The target is a bacterial protein containing a DUF2249 domain. The sequence used here may be just one domain of the full protein.

Target sequence: MSEIKKEPIEVPGATVPFFTYKIGETQYYEFDTSKCGPPEPMVNAMAGLKLIDGPDKKLVMINHKKPMGLLAKIEENYQIEEEALPDGRVKLVFGYKPGASEQAKLDDSHCEG

The starting design is a helical minibinder of 86 residues: GESESLKVVIRLMKKKLKKYLKLIGLKNEDEILRLLDDNIKKYEFDVDDDEDEEEIYEKYYDKFEEIFFDVILKVLELKAEEEEEQ

Modelled complex:
Amino acid sequence: MSEIKKEPIEVPGATVPFFTYKIGETQYYEFDTSKCGPPEPMVNAMAGLKLIDGPDKKLVMINHKKPMGLLAKIEENYQIEEEALPDGRVKLVFGYKPGASEQAKLDDSHCEG
Amino acid sequence: GESESLKVVIRLMKKKLKKYLKLIGLKNEDEILRLLDDNIKKYEFDVDDDEDEEEIYEKYYDKFEEIFFDVILKVLELKAEEEEEQ
Repeated sequence: MSEIKKEPIEVPGATVPFFTYKIGETQYYEFDTSKCGPPEPMVNAMAGLKLIDGPDKKLVMINHKKPMGLLAKIEENYQIEEEALPDGRVKLVFGYKPGASEQAKLDDSHCEG
Repeated sequence: GESESLKVVIRLMKKKLKKYLKLIGLKNEDEILRLLDDNIKKYEFDVDDDEDEEEIYEKYYDKFEEIFFDVILKVLELKAEEEEEQ
């Protein structure tokens, strides 16, 4: 059994609890808005994204459905991995994209281009 | 159409936004609330009379996210300006 100790953390602007934990060299920040409606998923995602200031940090968002509106707005600026959870919820992991904060369009990971 | 459930959904979302604005200490809440109202008006919400709040949230979830992304982005811009003005 894997027991990662998740510790509460204060995140400016968050409206739900955030937790942090480290796996290897990566610090994770996690929140769950699966029981929330708009605007709370957006508010907390944007608050958490401000923490992702380097390749050693990732944001974990758990939600009841894929937040396509959010993703459409930010997928050019972050590395995003998506996973369906066994209980039907979705887990998104946002990572730092090199150069995105300086040139949002130049080094984005647009897959068609 | 203009169902009571839709009005409740909008009221609840606006209430949550106001709590967030107070949490971060934004001084100019009125500009943000006007922006939210304007962005909501840009979209047509085709709501049946028998749709409840949960159905409306789910039906328009992505649309609400688009609306609030623009609003929250503006909030962060205004907050940054307030802090720079000292």

The target's site includes a helical surface bearing Met42, Val43, Met46, Ala47, Lys50 and Lys73. Around it lie loops carrying Gly13, Thr15, Pro38, Pro39 and Lys65. The binder faces this site with its first and fourth helices and a little of its third.

All structures and outcomes here are computed predictions, with no binding measured. Each variant is compared with its parent, the best design up to that point, and every swap is in the binder.

## Variant 1

Phe64Pro/Glu65Lys/Leu76Ala scores far below the parent. The model cannot place this binder reliably, so new contacts are unknown. Phe64 had rested on target Pro38, Glu65 hydrogen-bonded to the backbone of target Gly69 and Leu70, and Leu76 grazed target Met46 and Lys50. Proline may disrupt the fourth helix, and lysine cannot accept hydrogen bonds as glutamate does.

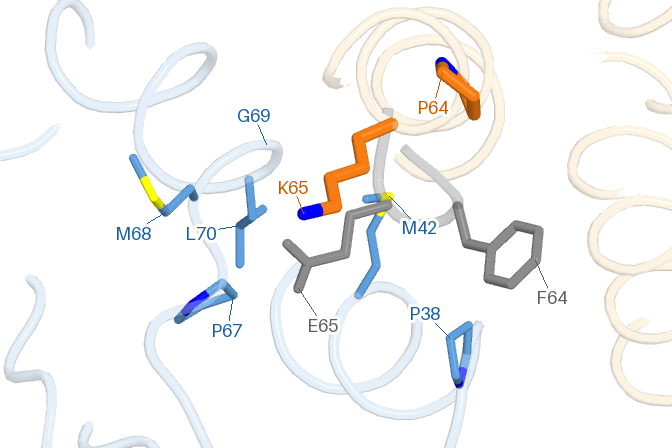
Glu65Lys and Phe64Pro near target Pro38, Met42, Gly69 and Leu70, with old side chains gray, new ones orange and target residues blue. The close-ups each come from a single predicted structure, whose polar contacts are dashed; the text counts only contacts that most of the models share.

## Variant 2

With Tyr61Glu/Glu65Thr/Ile72Trp, the modelled interaction gets weaker. Glu61 forms a salt bridge with target Lys65, but binder Glu58 loses its own. Trp72 adds target Met42 to the Val43 and Met46 that isoleucine touched. The shorter Thr65 gives up glutamate's backbone hydrogen bonds, one possible cost.

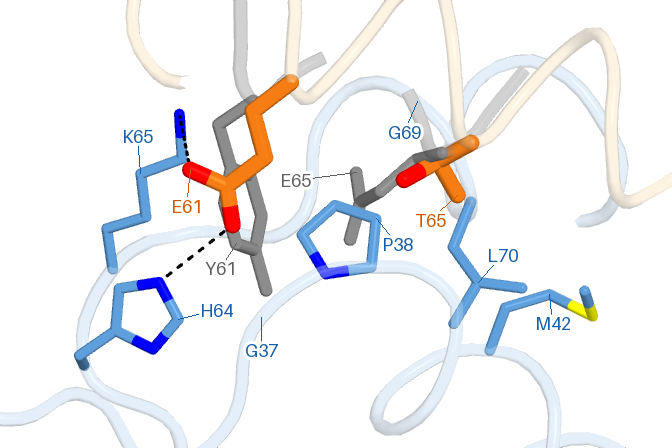
Tyr61Glu and Glu65Thr beside target Pro38, Met42, His64 and Lys65.

## Variant 3

Asp70Met scores about level with the parent, which is retained. Aspartate's salt bridge to target Lys73 disappears, and methionine finds no lasting partner. That charge pair seems to contribute little.

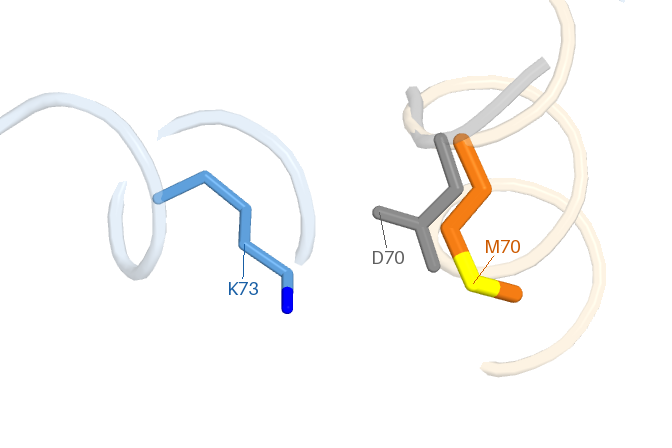
Asp70Met and target Lys73.

## Variant 4

Lys16Leu/Glu58Ser/Phe64Pro is predicted to destabilize the complex greatly. Leu16 only brushes target Pro38 and Pro39, losing lysine's salt bridge to target Glu40. Ser58 drops the polar links to target His64 and Lys65, and Pro64 leaves target Pro38. Helix disruption by proline is again plausible, though not isolated.

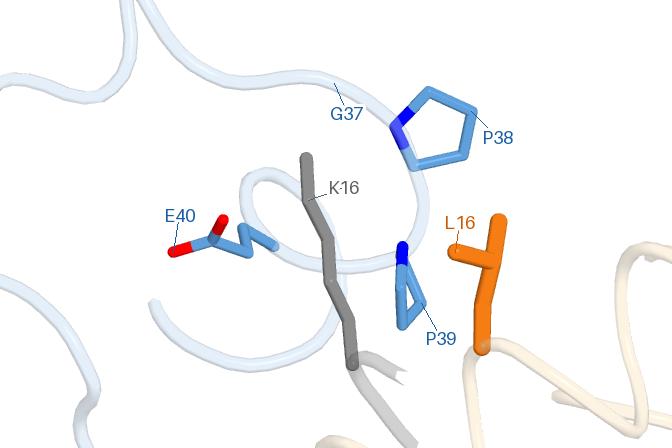
Lys16Leu beside target Pro38, Pro39 and Glu40.

## Variant 5

By the model, Leu17Lys/Leu23Met/Phe69Trp is less likely to bind. Position 17 loses a faint contact with target Pro39, and position 23 moves from target Gly13 to Thr15. Trp69 keeps target Met42, Met46 and Lys73 but loses Ile74, so the larger ring may fit less well.

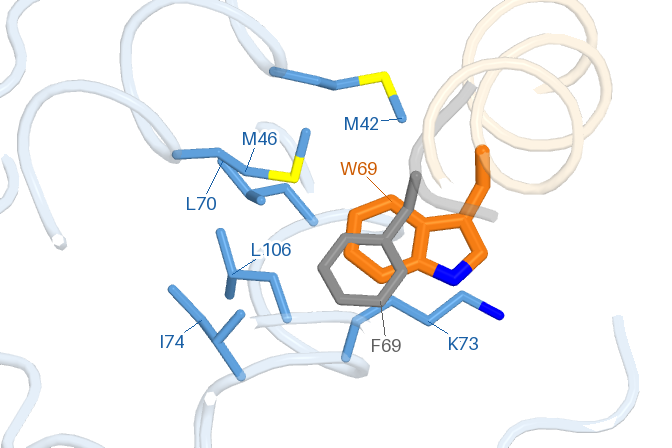
Phe69Trp among target Met42, Met46, Lys73 and Ile74.

## Variant 6

Leu23Phe scores below the parent. Both side chains lie against target Gly13, so the contacts leave the decline unexplained. The extra bulk finds no new partner.

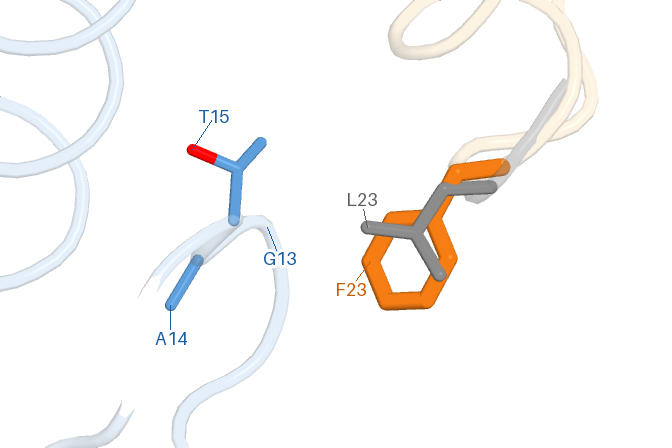
Leu23Phe beside target Gly13, Ala14 and Thr15.

## Variant 7

Tyr20Glu makes the modelled interaction much weaker. Tyrosine covered target Gly13 and Val43. Glutamate hydrogen-bonds to target Thr15, but abandons that packing and brings a negative charge near target Glu40. Lost nonpolar contact and repulsion probably both matter.

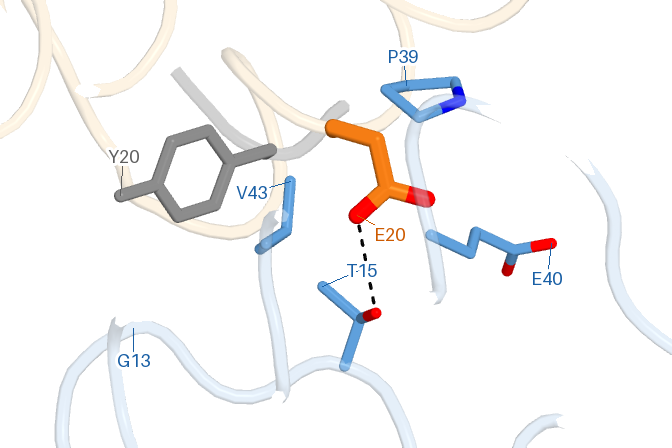
Tyr20Glu among target Gly13, Thr15, Glu40 and Val43.

## Variant 8

Phe68Trp is predicted to stabilize the complex and becomes the parent. Tryptophan rests on target Pro39 as phenylalanine did, and aromatic faces generally suit proline rings.

The binder also shifts. Its Lys16 trades the salt bridge with target Glu40 for a hydrogen bond to the backbone of Pro38. Its Tyr20 bonds to the backbone of target Gly13 and reaches Thr15, while binder Met13 and Tyr61 leave target Pro38. The benefit may come from this reseating.

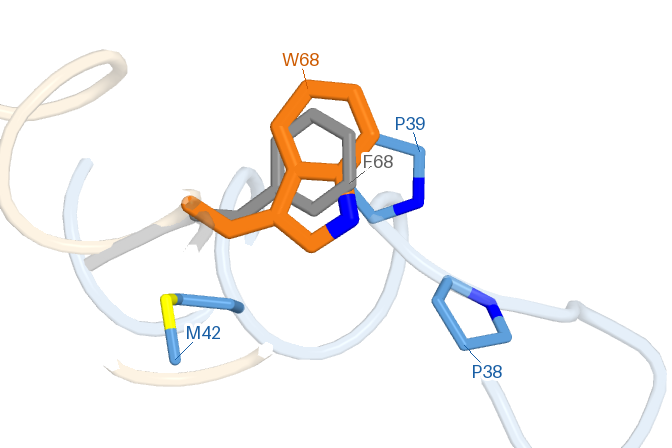
Phe68Trp beside target Pro38, Pro39 and Met42.

## Variant 9

Glu58Val/Phe69Leu/Leu76Ile falls far below the new parent. Val58 cannot keep the salt bridge to target Lys65, Leu69 loses target Met46, and Ile76 loses target Lys50. The binder moves, breaking the backbone hydrogen bonds made by its Lys16 and Tyr20. Thinner coverage of the target's helix may contribute.

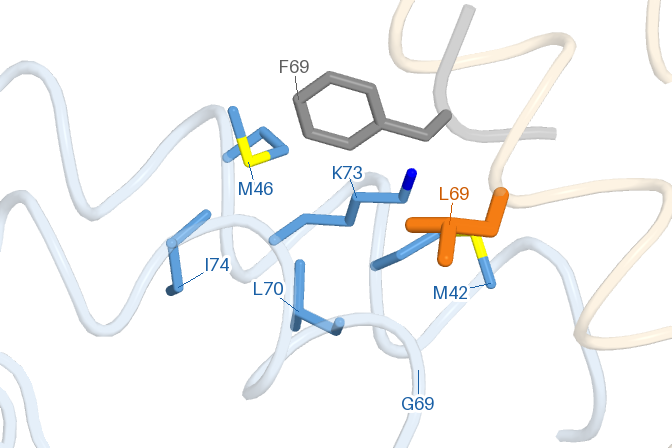
Phe69Leu among target Met42, Met46, Gly69 and Lys73.

## Variant 10

Asp38Lys/Glu65Asp/Trp68Phe is much less likely to bind, by the model. Binder position 38 stays off the interface. Asp65 keeps target Met42 and Gly69 and adds a backbone hydrogen bond to Leu70, while Phe68 touches both target Pro38 and Pro39. However, the binder shifts and its Lys16 and Tyr20 lose their backbone bonds, consistent with Trp68 supporting that arrangement.

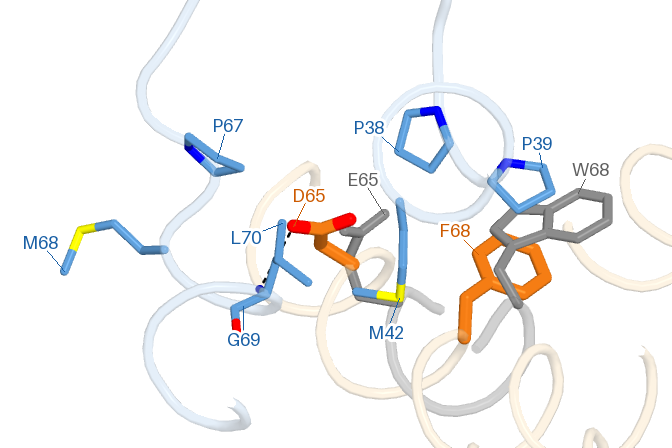
Glu65Asp and Trp68Phe near target Pro38, Pro39, Met42 and Leu70.

## Variant 11

Lys16Val/Tyr57His/Tyr61Asp is predicted to destabilize the complex. Val16 still touches target Pro39 but has no side-chain donor for the backbone of Pro38. His57 loses tyrosine's contact with that same Pro38. Asp61 replaces packing against target Lys65 with a salt bridge, apparently too little compensation.

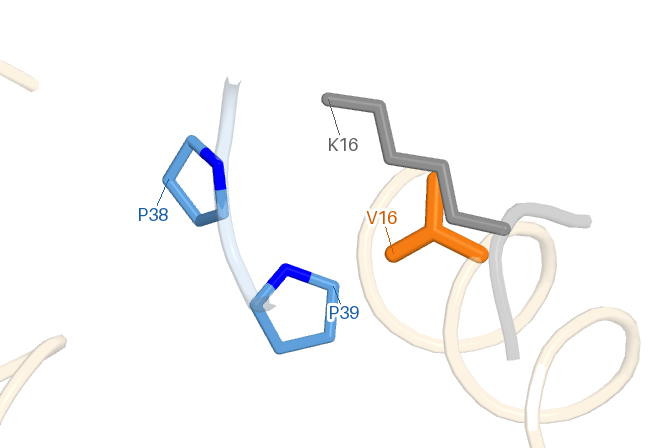
Lys16Val beside target Pro38 and Pro39.

## Variant 12

The modelled interaction weakens with Tyr61Phe. The ring still lies against target Lys65, but binder Tyr20 loses its packing on target Gly13, and binder Leu76 leaves target Lys50. The hydroxyl appears useful, although it had no hydrogen bond to the target in the parent and the contacts do not show why.

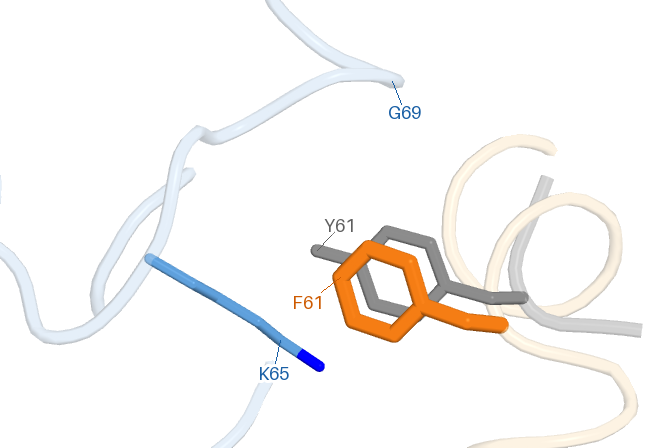
Tyr61Phe near target Lys65 and Gly69.

## Variant 13

Lys16Leu/Ile72Phe/Leu76Tyr scores far below the parent. Leu16 forfeits the hydrogen bond to target Pro38, and Phe72 exchanges target Met42 for Pro39. Tyr76 keeps target Met46 and Lys50 and bonds to the backbone of Val43. Binder Glu66 also loses its salt bridge to target Lys73. The cost cannot be assigned to one swap.

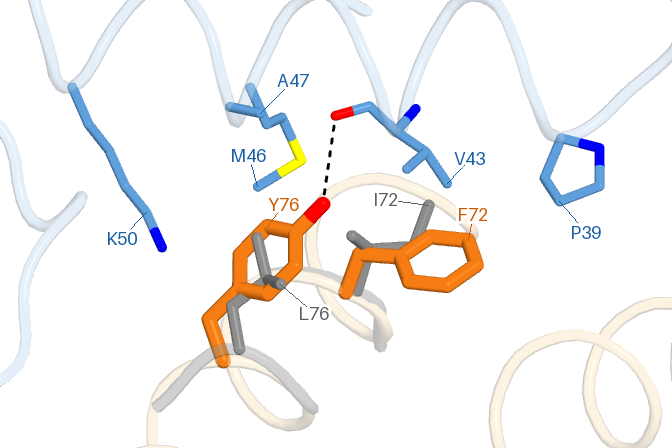
Ile72Phe and Leu76Tyr near target Pro39, Val43, Met46 and Lys50, with the old binder overlaid on the new placement.

## Variant 14

The model finds Tyr20Leu/Tyr57Trp/Glu66Lys less likely to bind. Leu20 retains target Val43 but loses Gly13, Thr15 and tyrosine's backbone hydrogen bond. Trp57 comes away from target Pro38. Lys66 still touches target Lys73, but like charges replace a salt bridge. Any of these could hurt.

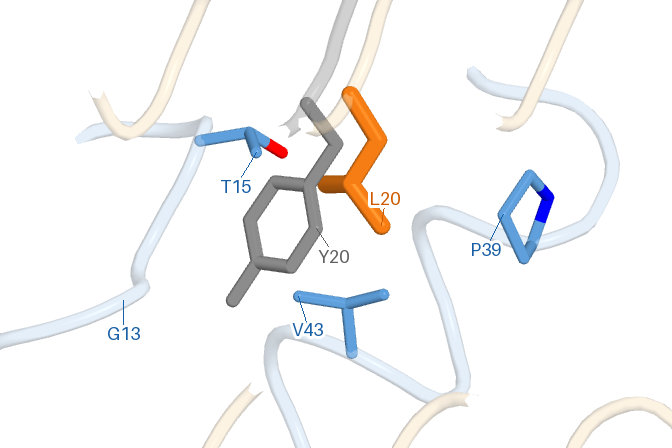
Tyr20Leu among target Gly13, Thr15, Pro39 and Val43.

## Variant 15

A large predicted destabilization follows Tyr61Trp/Trp68Met/Phe69Gln. Trp61 spreads from target Lys65 onto Gly37, Pro38 and Pro41, and Met68 touches target Pro38 as well as Pro39. Polar Gln69 loses target Met46 and Lys73. The binder repositions, and its Lys16 and Tyr20 again lose their backbone bonds, which may outweigh the added packing.

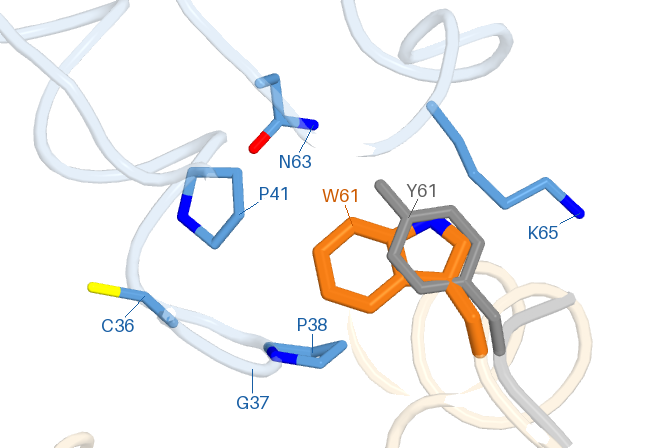
Tyr61Trp near target Gly37, Pro38, Pro41 and Lys65, with the old binder overlaid on the new placement.

## Variant 16

Ser3Asn/Asp46Glu/Leu76Phe scores far above the parent and is carried forward. Binder positions 3 and 46 have no persistent target contact before or after. Phe76 keeps target Met46 and Lys50 and extends onto Ala47, where a small side chain plausibly leaves room for a ring. Binder Tyr61 also gains a hydrogen bond to the backbone of target Gly69. Phe76 is the likeliest contributor, but is not tested alone.

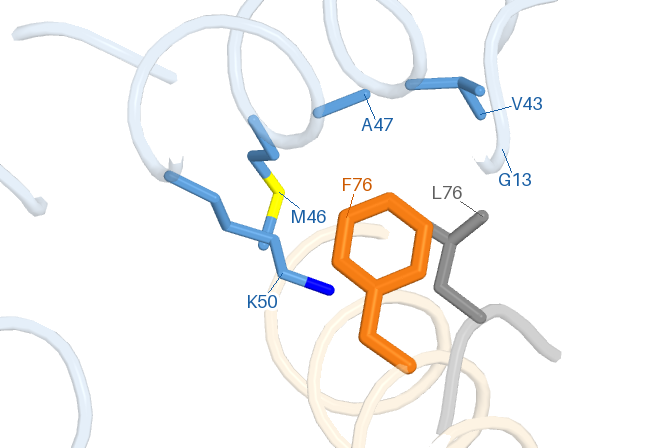
Leu76Phe beside target Val43, Met46, Ala47 and Lys50.

## The resulting design

Variant 16 is the best overall, combining Phe68Trp with Ser3Asn/Asp46Glu/Leu76Phe. It scores far above the starting design, and its interface is predicted with confidence.

Final sequence: GENESLKVVIRLMKKKLKKYLKLIGLKNEDEILRLLDDNIKKYEFEVDDDEDEEEIYEKYYDKFEEIWFDVILKVFELKAEEEEEQ

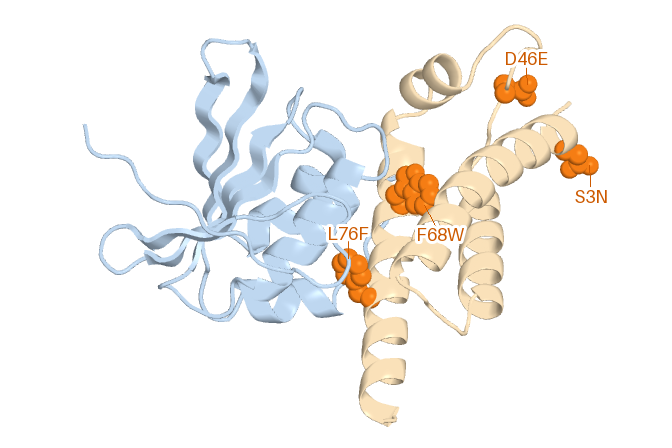
The final complex, with the target pale blue, the binder pale orange and side chains that differ from the start as orange spheres.

## What this target wants

The predictions favor nonpolar coverage of the target helix running from Met42 to Lys50. The binder's Phe69, Ile72, Leu73 and Phe76 all meet target Met46, with Phe76 reaching Ala47. Beside them, tryptophan is preferred to phenylalanine at binder position 68, against target Pro39.

Around this core, the model favors side chains that both pack and hydrogen-bond to target backbone: binder Tyr20 to Gly13, Lys16 to Pro38 and Tyr61 to Gly69. Binder Tyr57 covers target Pro38, and binder Glu65 lies against target Met42 and Gly69. Binder Glu66 pairs with target Lys73, while the salt bridge from binder Asp70 seems dispensable in the starting design.

Single swaps argue against glutamate at binder position 20 and phenylalanine at 23 or 61. Combined swaps give less certain warnings against proline at 64, aliphatic replacements for Lys16, and replacing Phe69, Ile72 or Glu65. Added contacts alone do not reliably improve the prediction, especially when the binder's first helix loses its bonds to the target's loops.